User: How can a nanobody grip a partly helical surface where leucine and phenylalanine lie among charged arginine, glutamate and aspartate? It has to cover greasy side chains while accommodating their polar neighbours.

The target is an archaeal site-specific integrase: MRAKYVRLLEDPDVRRWFDNLAAKSIVTATVYLRTLGLYCELNGTDPKAILKFAKTKAFRDGFTDFIRRMERDGKAGSYLARFKKVLHRWLSYNGVNVKLKVNIRGESDTPRIAGERVQTRRSLTES

The starting nanobody is: QVQLVESGGGMVQPGGSLRLSCAASGFTFGGGSLSWVRRAPGKGPEWVSTIALYTGFISYADSVKGRFTISRDNAKNTLYLQMNSLKPEDTALYYCARSLFNSDIDDIDHWGQGTQVTVSS

Folding the sequences together gives this model.
Amino acid sequence: MRAKYVRLLEDPDVRRWFDNLAAKSIVTATVYLRTLGLYCELNGTDPKAILKFAKTKAFRDGFTDFIRRMERDGKAGSYLARFKKVLHRWLSYNGVNVKLKVNIRGESDTPRIAGERVQTRRSLTES
Amino acid sequence: QVQLVESGGGMVQPGGSLRLSCAASGFTFGGGSLSWVRRAPGKGPEWVSTIALYTGFISYADSVKGRFTISRDNAKNTLYLQMNSLKPEDTALYYCARSLFNSDIDDIDHWGQGTQVTVSS
């Protein structure tokens, strides 16, 4: 069975980004591809659209809303920070300079120290 | 087993309205997208609208913006397409489709059987 997000590599920009990461660490490249893919799945977008709209208010607000929703679903801050890191790496590799300014509670926490923070819990055929 | 069953198609005059439904089963709304895709006579499939199931983010093709509204009822696991100001060029077989991303039709992993919409005098 193929990896869930391997199809993203059909985009040459994603392939170049992935190969560049993999040159240093295949483990890191795999984690980043999965994180980018999961972001796209959850938000109904794709890597090219992220580049196209990255400088818009709608994109920044959408990212903030996504982070807050996942916080309400009980996701740890370190997990959420990975989305921010991966998006920045994807954007910057492609020459798009955007800083996602959302504050993420517990961003540097590890599972061992997760209890130190306060968190409230509350889709084509061709012919 | 993922199942998508469309209904609500029919014949309507230009300028009329129609609401399509897609009953979905066999998966959770934890991720992925549901879309409406249409196939006009003699043409390939055309993406119409998508809703991301986790976030609720919605997108539309330019050809339908302002006329069509995608929505869902999570309690009934049902997707809707409200179609207003219908034109003859909206005549097509309309499919409910599941995909991983909001990208081209190659990402669609499940299709319904479709429901026919005919806009004519």

Model: It begins with a mixture of packing and polar contacts. In the nanobody's CDR2 loop, Tyr54 lies against target Leu42, Phe66, Arg69, Met70 and Asp73. In CDR3, Leu100 and Phe101 cover the area around target Tyr5 and Glu41, while Asp107 forms a salt bridge with target Arg7. Numbering is sequential along each chain and follows no antibody scheme.

All structures and outcomes here come from comparing computed models, and none is measured. Each step alters the working design, meaning the best nanobody so far.

User: Can a variant with phenylalanine 57 to threonine and phenylalanine 101 to tyrosine out-bind the start?

Model: No, it is predicted to fall far short. Phe57 only grazes target Asn43, but Phe101 nestles among target Tyr5, Leu8, Gly37, Cys40 and Glu41. An added hydroxyl may be costly to bury there, though the variant has no reliable pose to confirm this.

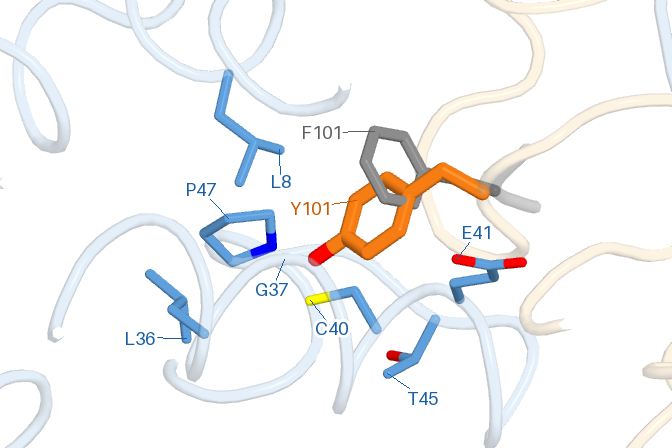
Phenylalanine 101 to tyrosine, overlaid on the earlier pose near target Leu8, Cys40 and Glu41, with the old side chain gray, the new one orange and target residues blue. Here and below, any dashes link polar atoms that lie close in one sampled model; only those that persist from model to model count as bonds in the text.

User: If the working design acquires alanine 52 to histidine and asparagine 102 to histidine, which way does binding move?

Model: Sharply downward, by prediction. Ala52 rests against target Asn43, and Asn102 skims target Gly44, Thr45 and Asp46. The larger rings may crowd this target loop, but their placement is uncertain.

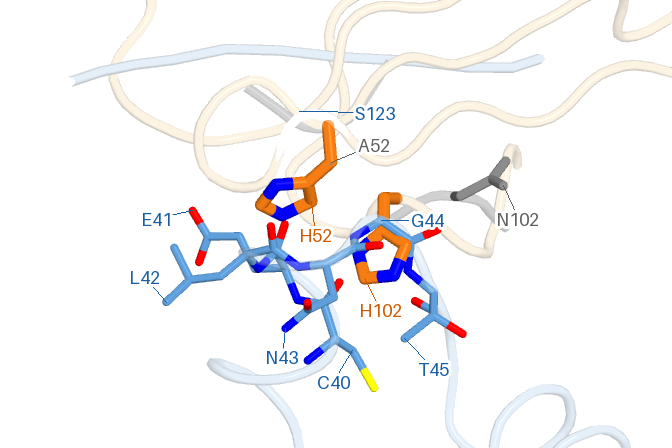
Alanine 52 and asparagine 102 to histidine, overlaid on the earlier pose beside target Asn43, Gly44 and Thr45.

User: Say what glycine 32 to lysine and isoleucine 108 to threonine do to the interaction.

Model: They greatly loosen the modelled interaction, leaving no dependable pose. The Gly32 backbone hydrogen-bonds to target Glu41, whereas Ile108 has no lasting contact. Lysine could complement the glutamate's charge, but such a close backbone approach may leave it no room.

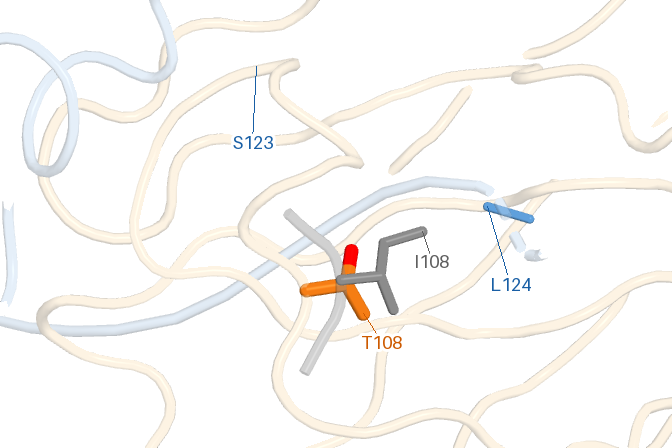
Isoleucine 108 to threonine, overlaid on the earlier pose with target Ser123 and Leu124.

User: Suppose I introduce threonine 50 to asparagine and phenylalanine 101 to tryptophan. What happens to binding?

Model: Predicted binding decreases. Thr50 has no consistent target partner, so suspicion falls on tryptophan outgrowing the space beside target Leu8 and Cys40. With both changed and the pose unresolved, that remains an inference.

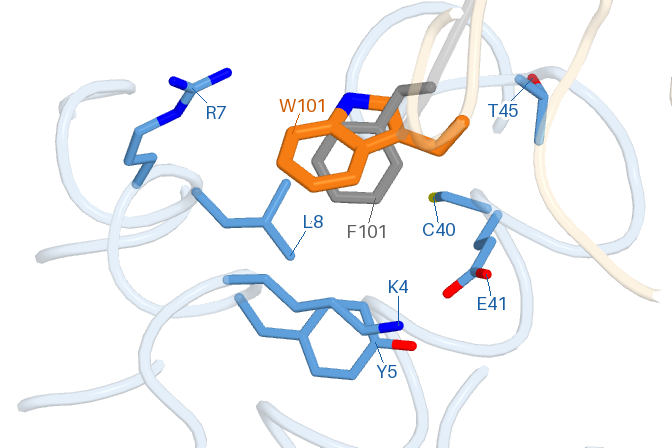
Phenylalanine 101 to tryptophan, near target Tyr5, Leu8, Cys40 and Glu41.

User: Can phenylalanine 57 to isoleucine with aspartate 104 to serine beat the working design?

Model: Yes, it is predicted to bind better, and it becomes the working design. Ile57 packs against target Asn43, which phenylalanine only brushes, while position 104 has no steady contact before or after. The compact, branched side chain may fit better, though losing a charge could also matter.

The pose shifts too. In this design, Asn102 and Ser103 rest on target Gly44 and Asp46 respectively, and Asp107 scarcely reaches target Arg7.

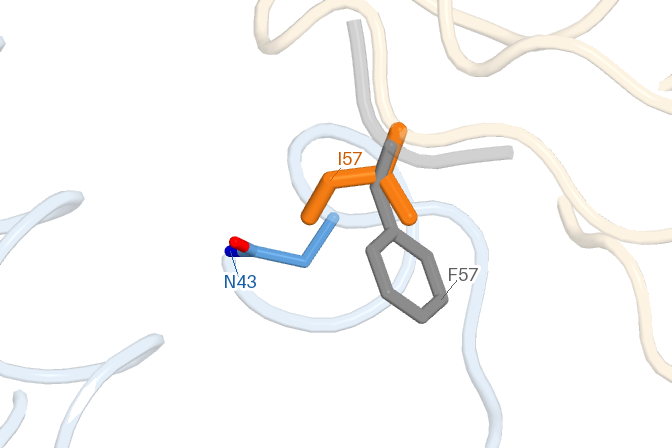
Phenylalanine 57 to isoleucine, beside target Asn43.

User: Where would binding go with glycine 32 to lysine and aspartate 107 to asparagine?

Model: Far downward, the prediction says, with no trustworthy pose. Lysine again may disturb the backbone hydrogen bond to target Glu41. Asparagine removes a negative charge near target Arg7, which could cost some attraction even where contact is slight.

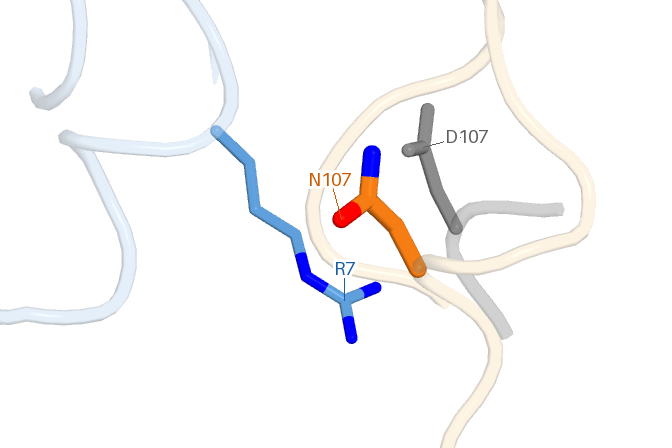
Aspartate 107 to asparagine, beside target Arg7.

User: What do glycine 32 to lysine and phenylalanine 101 to valine do to the interaction?

Model: They are expected to loosen it severely. Valine is hydrophobic but probably too short to span target Tyr5, Leu8 and Cys40 as the ring does. The variant cannot be placed with confidence, however, and lysine near target Glu41 could account for the loss alone.

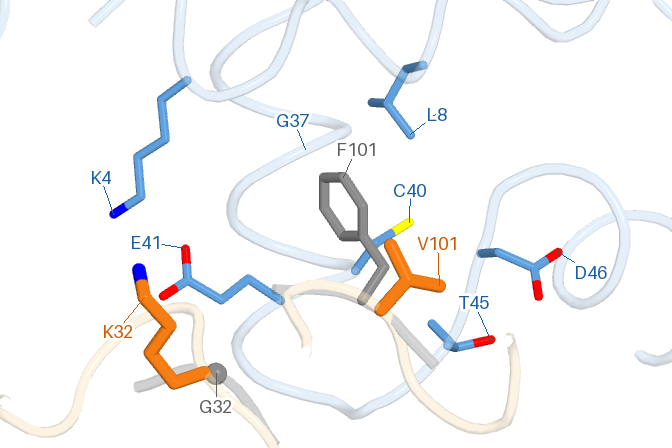
Phenylalanine 101 to valine and glycine 32 to lysine, overlaid on the earlier pose near target Leu8, Cys40 and Glu41.

User: What happens if I make leucine 100 to aspartate and asparagine 102 to tyrosine?

Model: Computed binding drops steeply, and no clear pose emerges. Leu100 lies across target Lys4, Tyr5 and Glu41, so aspartate would trade a greasy contact for a negative charge near a glutamate. Tyrosine may also be too bulky where Asn102 meets target Gly44.

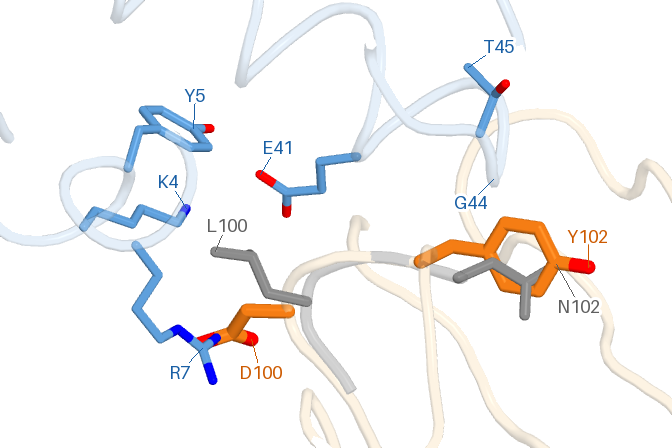
Leucine 100 to aspartate and asparagine 102 to tyrosine, overlaid on the earlier pose near target Lys4, Glu41 and Gly44.

User: Can tyrosine 54 to isoleucine with leucine 100 to aspartate out-bind the working design?

Model: No, it trails far behind in the prediction. Tyr54 both covers the patch around target Phe66 and hydrogen-bonds to target Asp73, and isoleucine has neither its reach nor its hydroxyl. The new contacts are uncertain, and any cost is entangled with losing Leu100.

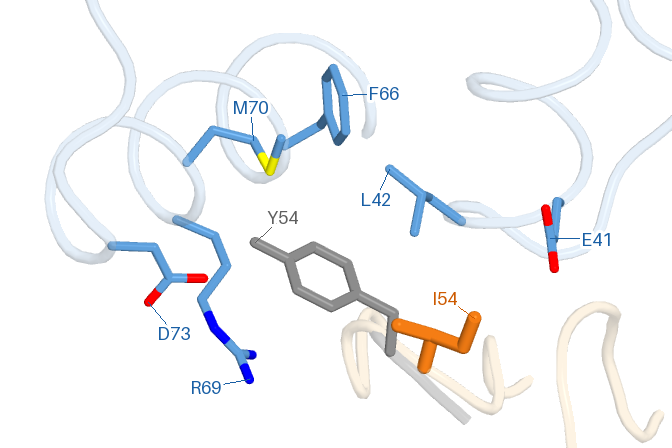
Tyrosine 54 to isoleucine, among target Leu42, Phe66, Arg69, Met70 and Asp73.

User: Imagine alanine 52 to asparagine and aspartate 107 to glycine. Which direction does binding take?

Model: Steeply downward, as modelled. Where Ala52 simply touches target Asn43, Asn52 hydrogen-bonds to the backbone of target Leu42 and Asn43. But nanobody Thr55 loses its own bond to that Leu42 backbone and its packing on Asn43. Gly32 now bonds to the backbone of target Glu41, and Gly107 gives up the faint contact with target Arg7. The new hydrogen bonds seem to displace existing interactions, so they need not be a gain.

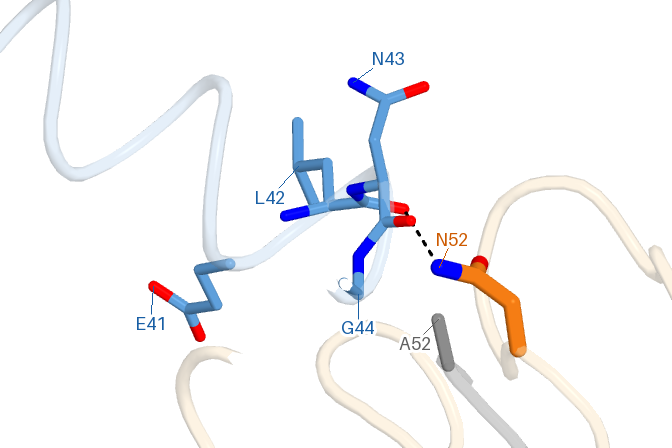
Alanine 52 to asparagine, beside target Leu42 and Asn43.

User: Tell me how glycine 32 to asparagine and alanine 52 to isoleucine affect the interaction.

Model: They weaken the predicted interaction greatly. Both enlarge small residues lying close to the target, at its Glu41 and Asn43 respectively. Crowding is plausible, although there is no settled pose to show it.

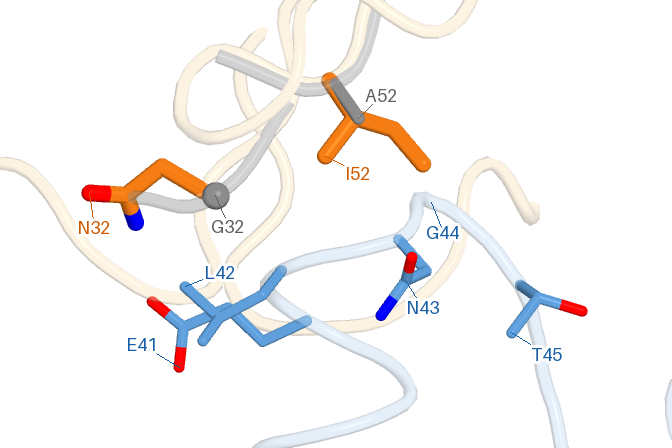
Alanine 52 to isoleucine and glycine 32 to asparagine, overlaid on the earlier pose near target Glu41 and Asn43.

User: Suppose I introduce tyrosine 54 to leucine and asparagine 102 to proline. What follows?

Model: Expected binding decreases sharply, and the arrangement becomes uncertain. Leucine cannot reproduce the tyrosine's hydrogen bond to target Asp73. Proline restricts the backbone and might distort CDR3 where it meets target Gly44.

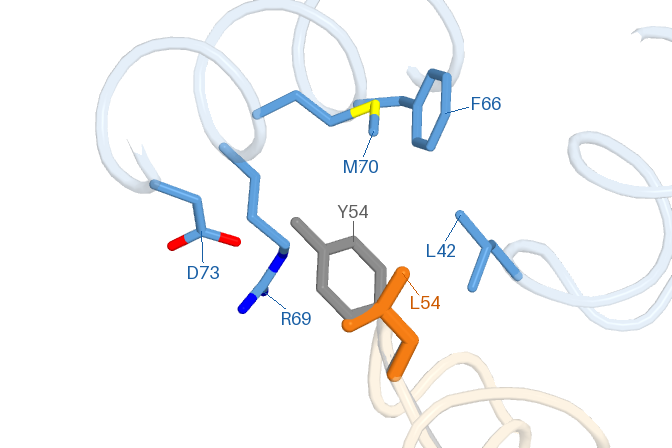
Tyrosine 54 to leucine, overlaid on the earlier pose near target Phe66, Met70 and Asp73.

User: Can leucine 100 to aspartate with asparagine 102 to valine outdo the working design?

Model: No, its computed binding is much weaker. Val102 preserves the packing on target Gly44. Asp100 still touches target Lys4, but loses the leucine's packing on target Tyr5 and Glu41 and sits close to that glutamate's negative charge. Repulsion and lost packing are the likeliest explanation, though valine may contribute.

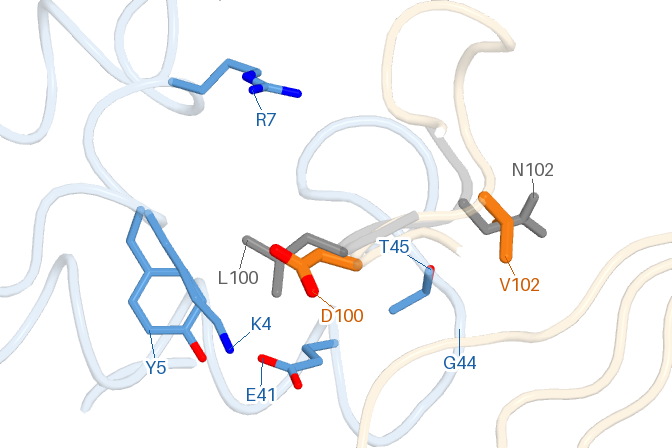
Leucine 100 to aspartate and asparagine 102 to valine, near target Lys4, Tyr5, Glu41 and Gly44.

User: With leucine 100 to aspartate and aspartate 107 to glutamate, which way would binding move?

Model: A long way down, by prediction, with no convincing pose. Glutamate keeps the charge of Asp107 and offers more reach toward target Arg7. Any benefit is apparently outweighed by replacing Leu100 with an acid beside target Glu41.

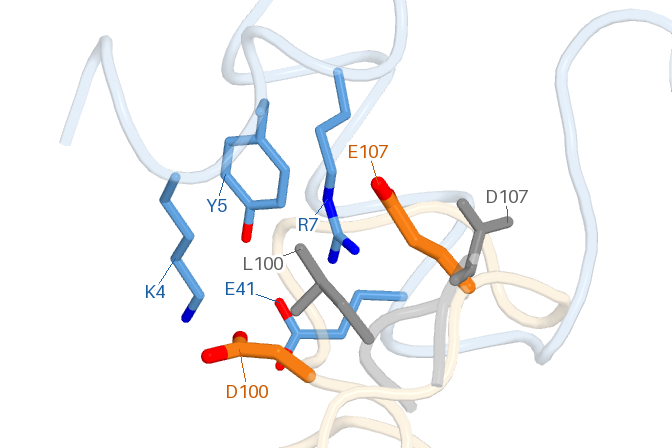
Leucine 100 to aspartate and aspartate 107 to glutamate, overlaid on the earlier pose near target Arg7 and Glu41.

User: Say what isoleucine 57 to leucine and leucine 100 to aspartate do.

Model: They loosen the modelled interaction drastically. Leucine changes the branching of the side chain against target Asn43, but its new contacts cannot be established. Aspartate near target Glu41 is again a likely liability.

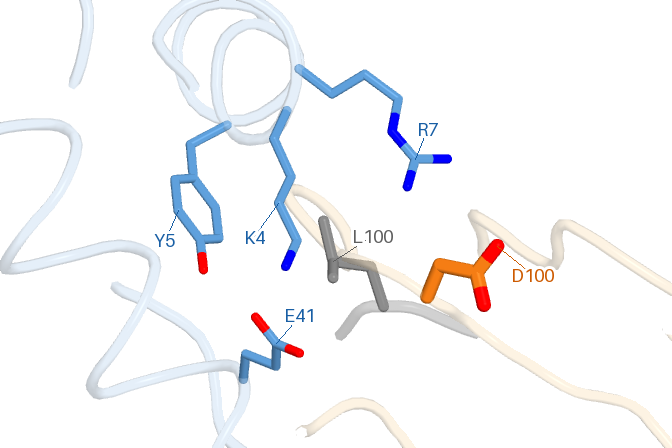
Leucine 100 to aspartate, overlaid on the earlier pose near target Lys4, Tyr5 and Glu41.

User: What happens when I add isoleucine 57 to histidine and serine 103 to tyrosine?

Model: Predicted binding falls heavily. Ile57 sits against target Asn43 and Ser103 against target Asp46, and both become rings with polar groups. No reliable pose results, and the old contacts do not reveal which is responsible.

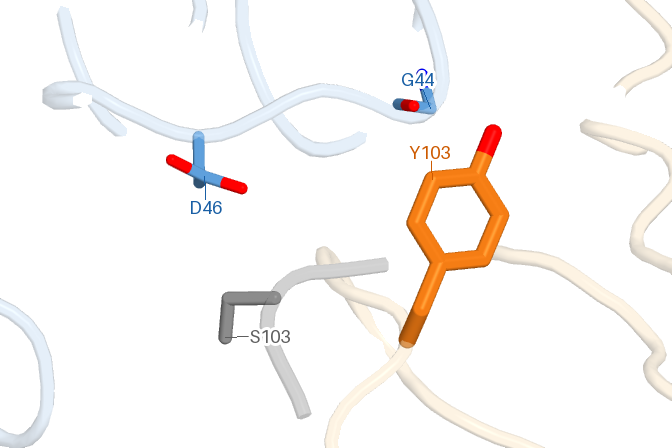
Serine 103 to tyrosine, overlaid on the earlier pose beside target Gly44 and Asp46.

User: Can glycine 30 to aspartate with serine 103 to phenylalanine out-bind the working design?

Model: Yes, by prediction it can, and both substitutions carry forward. Asp30, like the glycine, only brushes target Leu42. Phe103 keeps the contact with target Asp46, while nanobody Phe101 gains packing on target Arg7. The new ring may help seat CDR3, but neither substitution can be credited separately.

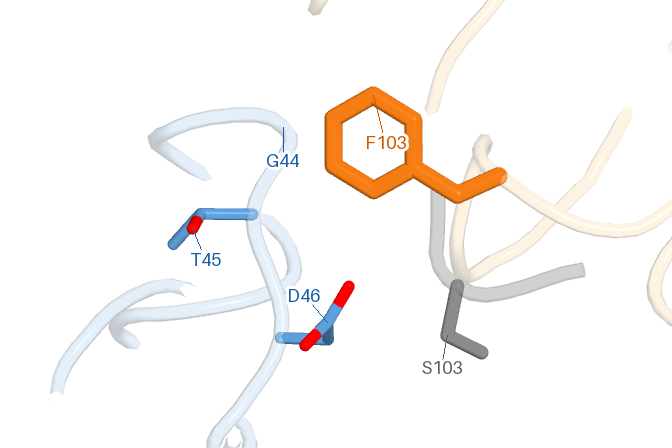
Serine 103 to phenylalanine, beside target Gly44, Thr45 and Asp46.

User: If that design acquires isoleucine 57 to leucine and phenylalanine 101 to tyrosine, where does binding go?

Model: Strongly downward, as computed. Leu57 maintains the contact with target Asn43. Tyr101 still meets target Leu8, Cys40 and Glu41 but loses target Tyr5 and Arg7, suggesting that the hydroxyl keeps the ring from seating fully. A cost from leucine remains possible.

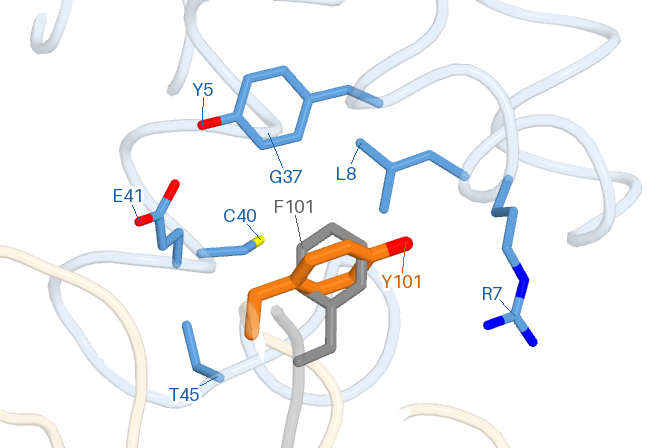
Phenylalanine 101 to tyrosine, among target Tyr5, Arg7, Leu8, Cys40 and Glu41.

User: Which design comes out best overall?

Model: The one combining glycine 30 to aspartate, phenylalanine 57 to isoleucine, serine 103 to phenylalanine and aspartate 104 to serine. It is predicted to bind far better than the start, with a confidently modelled interface.

Its sequence is: QVQLVESGGGMVQPGGSLRLSCAASGFTFDGGSLSWVRRAPGKGPEWVSTIALYTGIISYADSVKGRFTISRDNAKNTLYLQMNSLKPEDTALYYCARSLFNFSIDDIDHWGQGTQVTVSS

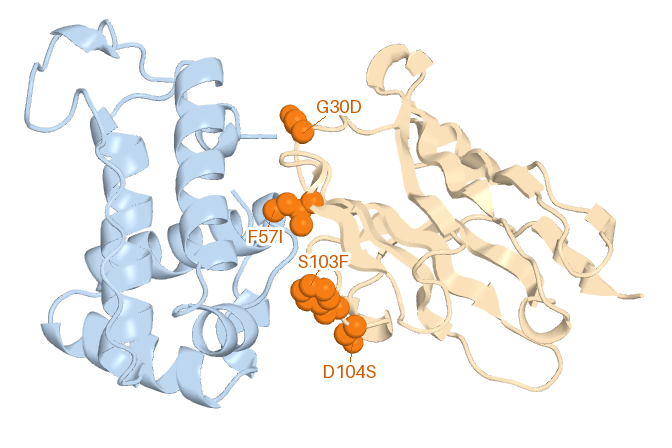
The whole final complex, with the target pale blue, the nanobody pale orange and side chains that differ from the start as orange spheres.

User: So what does this target want from a binder?

Model: The predictions favor two largely hydrophobic anchors. One is Tyr54, with its ring against target Leu42, Phe66, Arg69 and Met70 and a hydrogen bond to target Asp73. The other pairs Leu100, across target Lys4, Tyr5 and Glu41, with the plain ring of Phe101 against target Tyr5, Arg7, Leu8, Cys40 and Glu41.

Around these, they favor Gly32 and Thr55 hydrogen-bonding to target Glu41 and the target Leu42 backbone respectively, Ile57 on target Asn43, Phe103 on target Asp46, and Asp107 in a salt bridge with target Arg7.

Since substitutions come in pairs, cautions about single positions are inferences. On the nanobody, the predictions argue against aspartate at 100, larger residues at 32 or 52, aliphatic replacements for Tyr54, and tyrosine, tryptophan or valine in place of Phe101.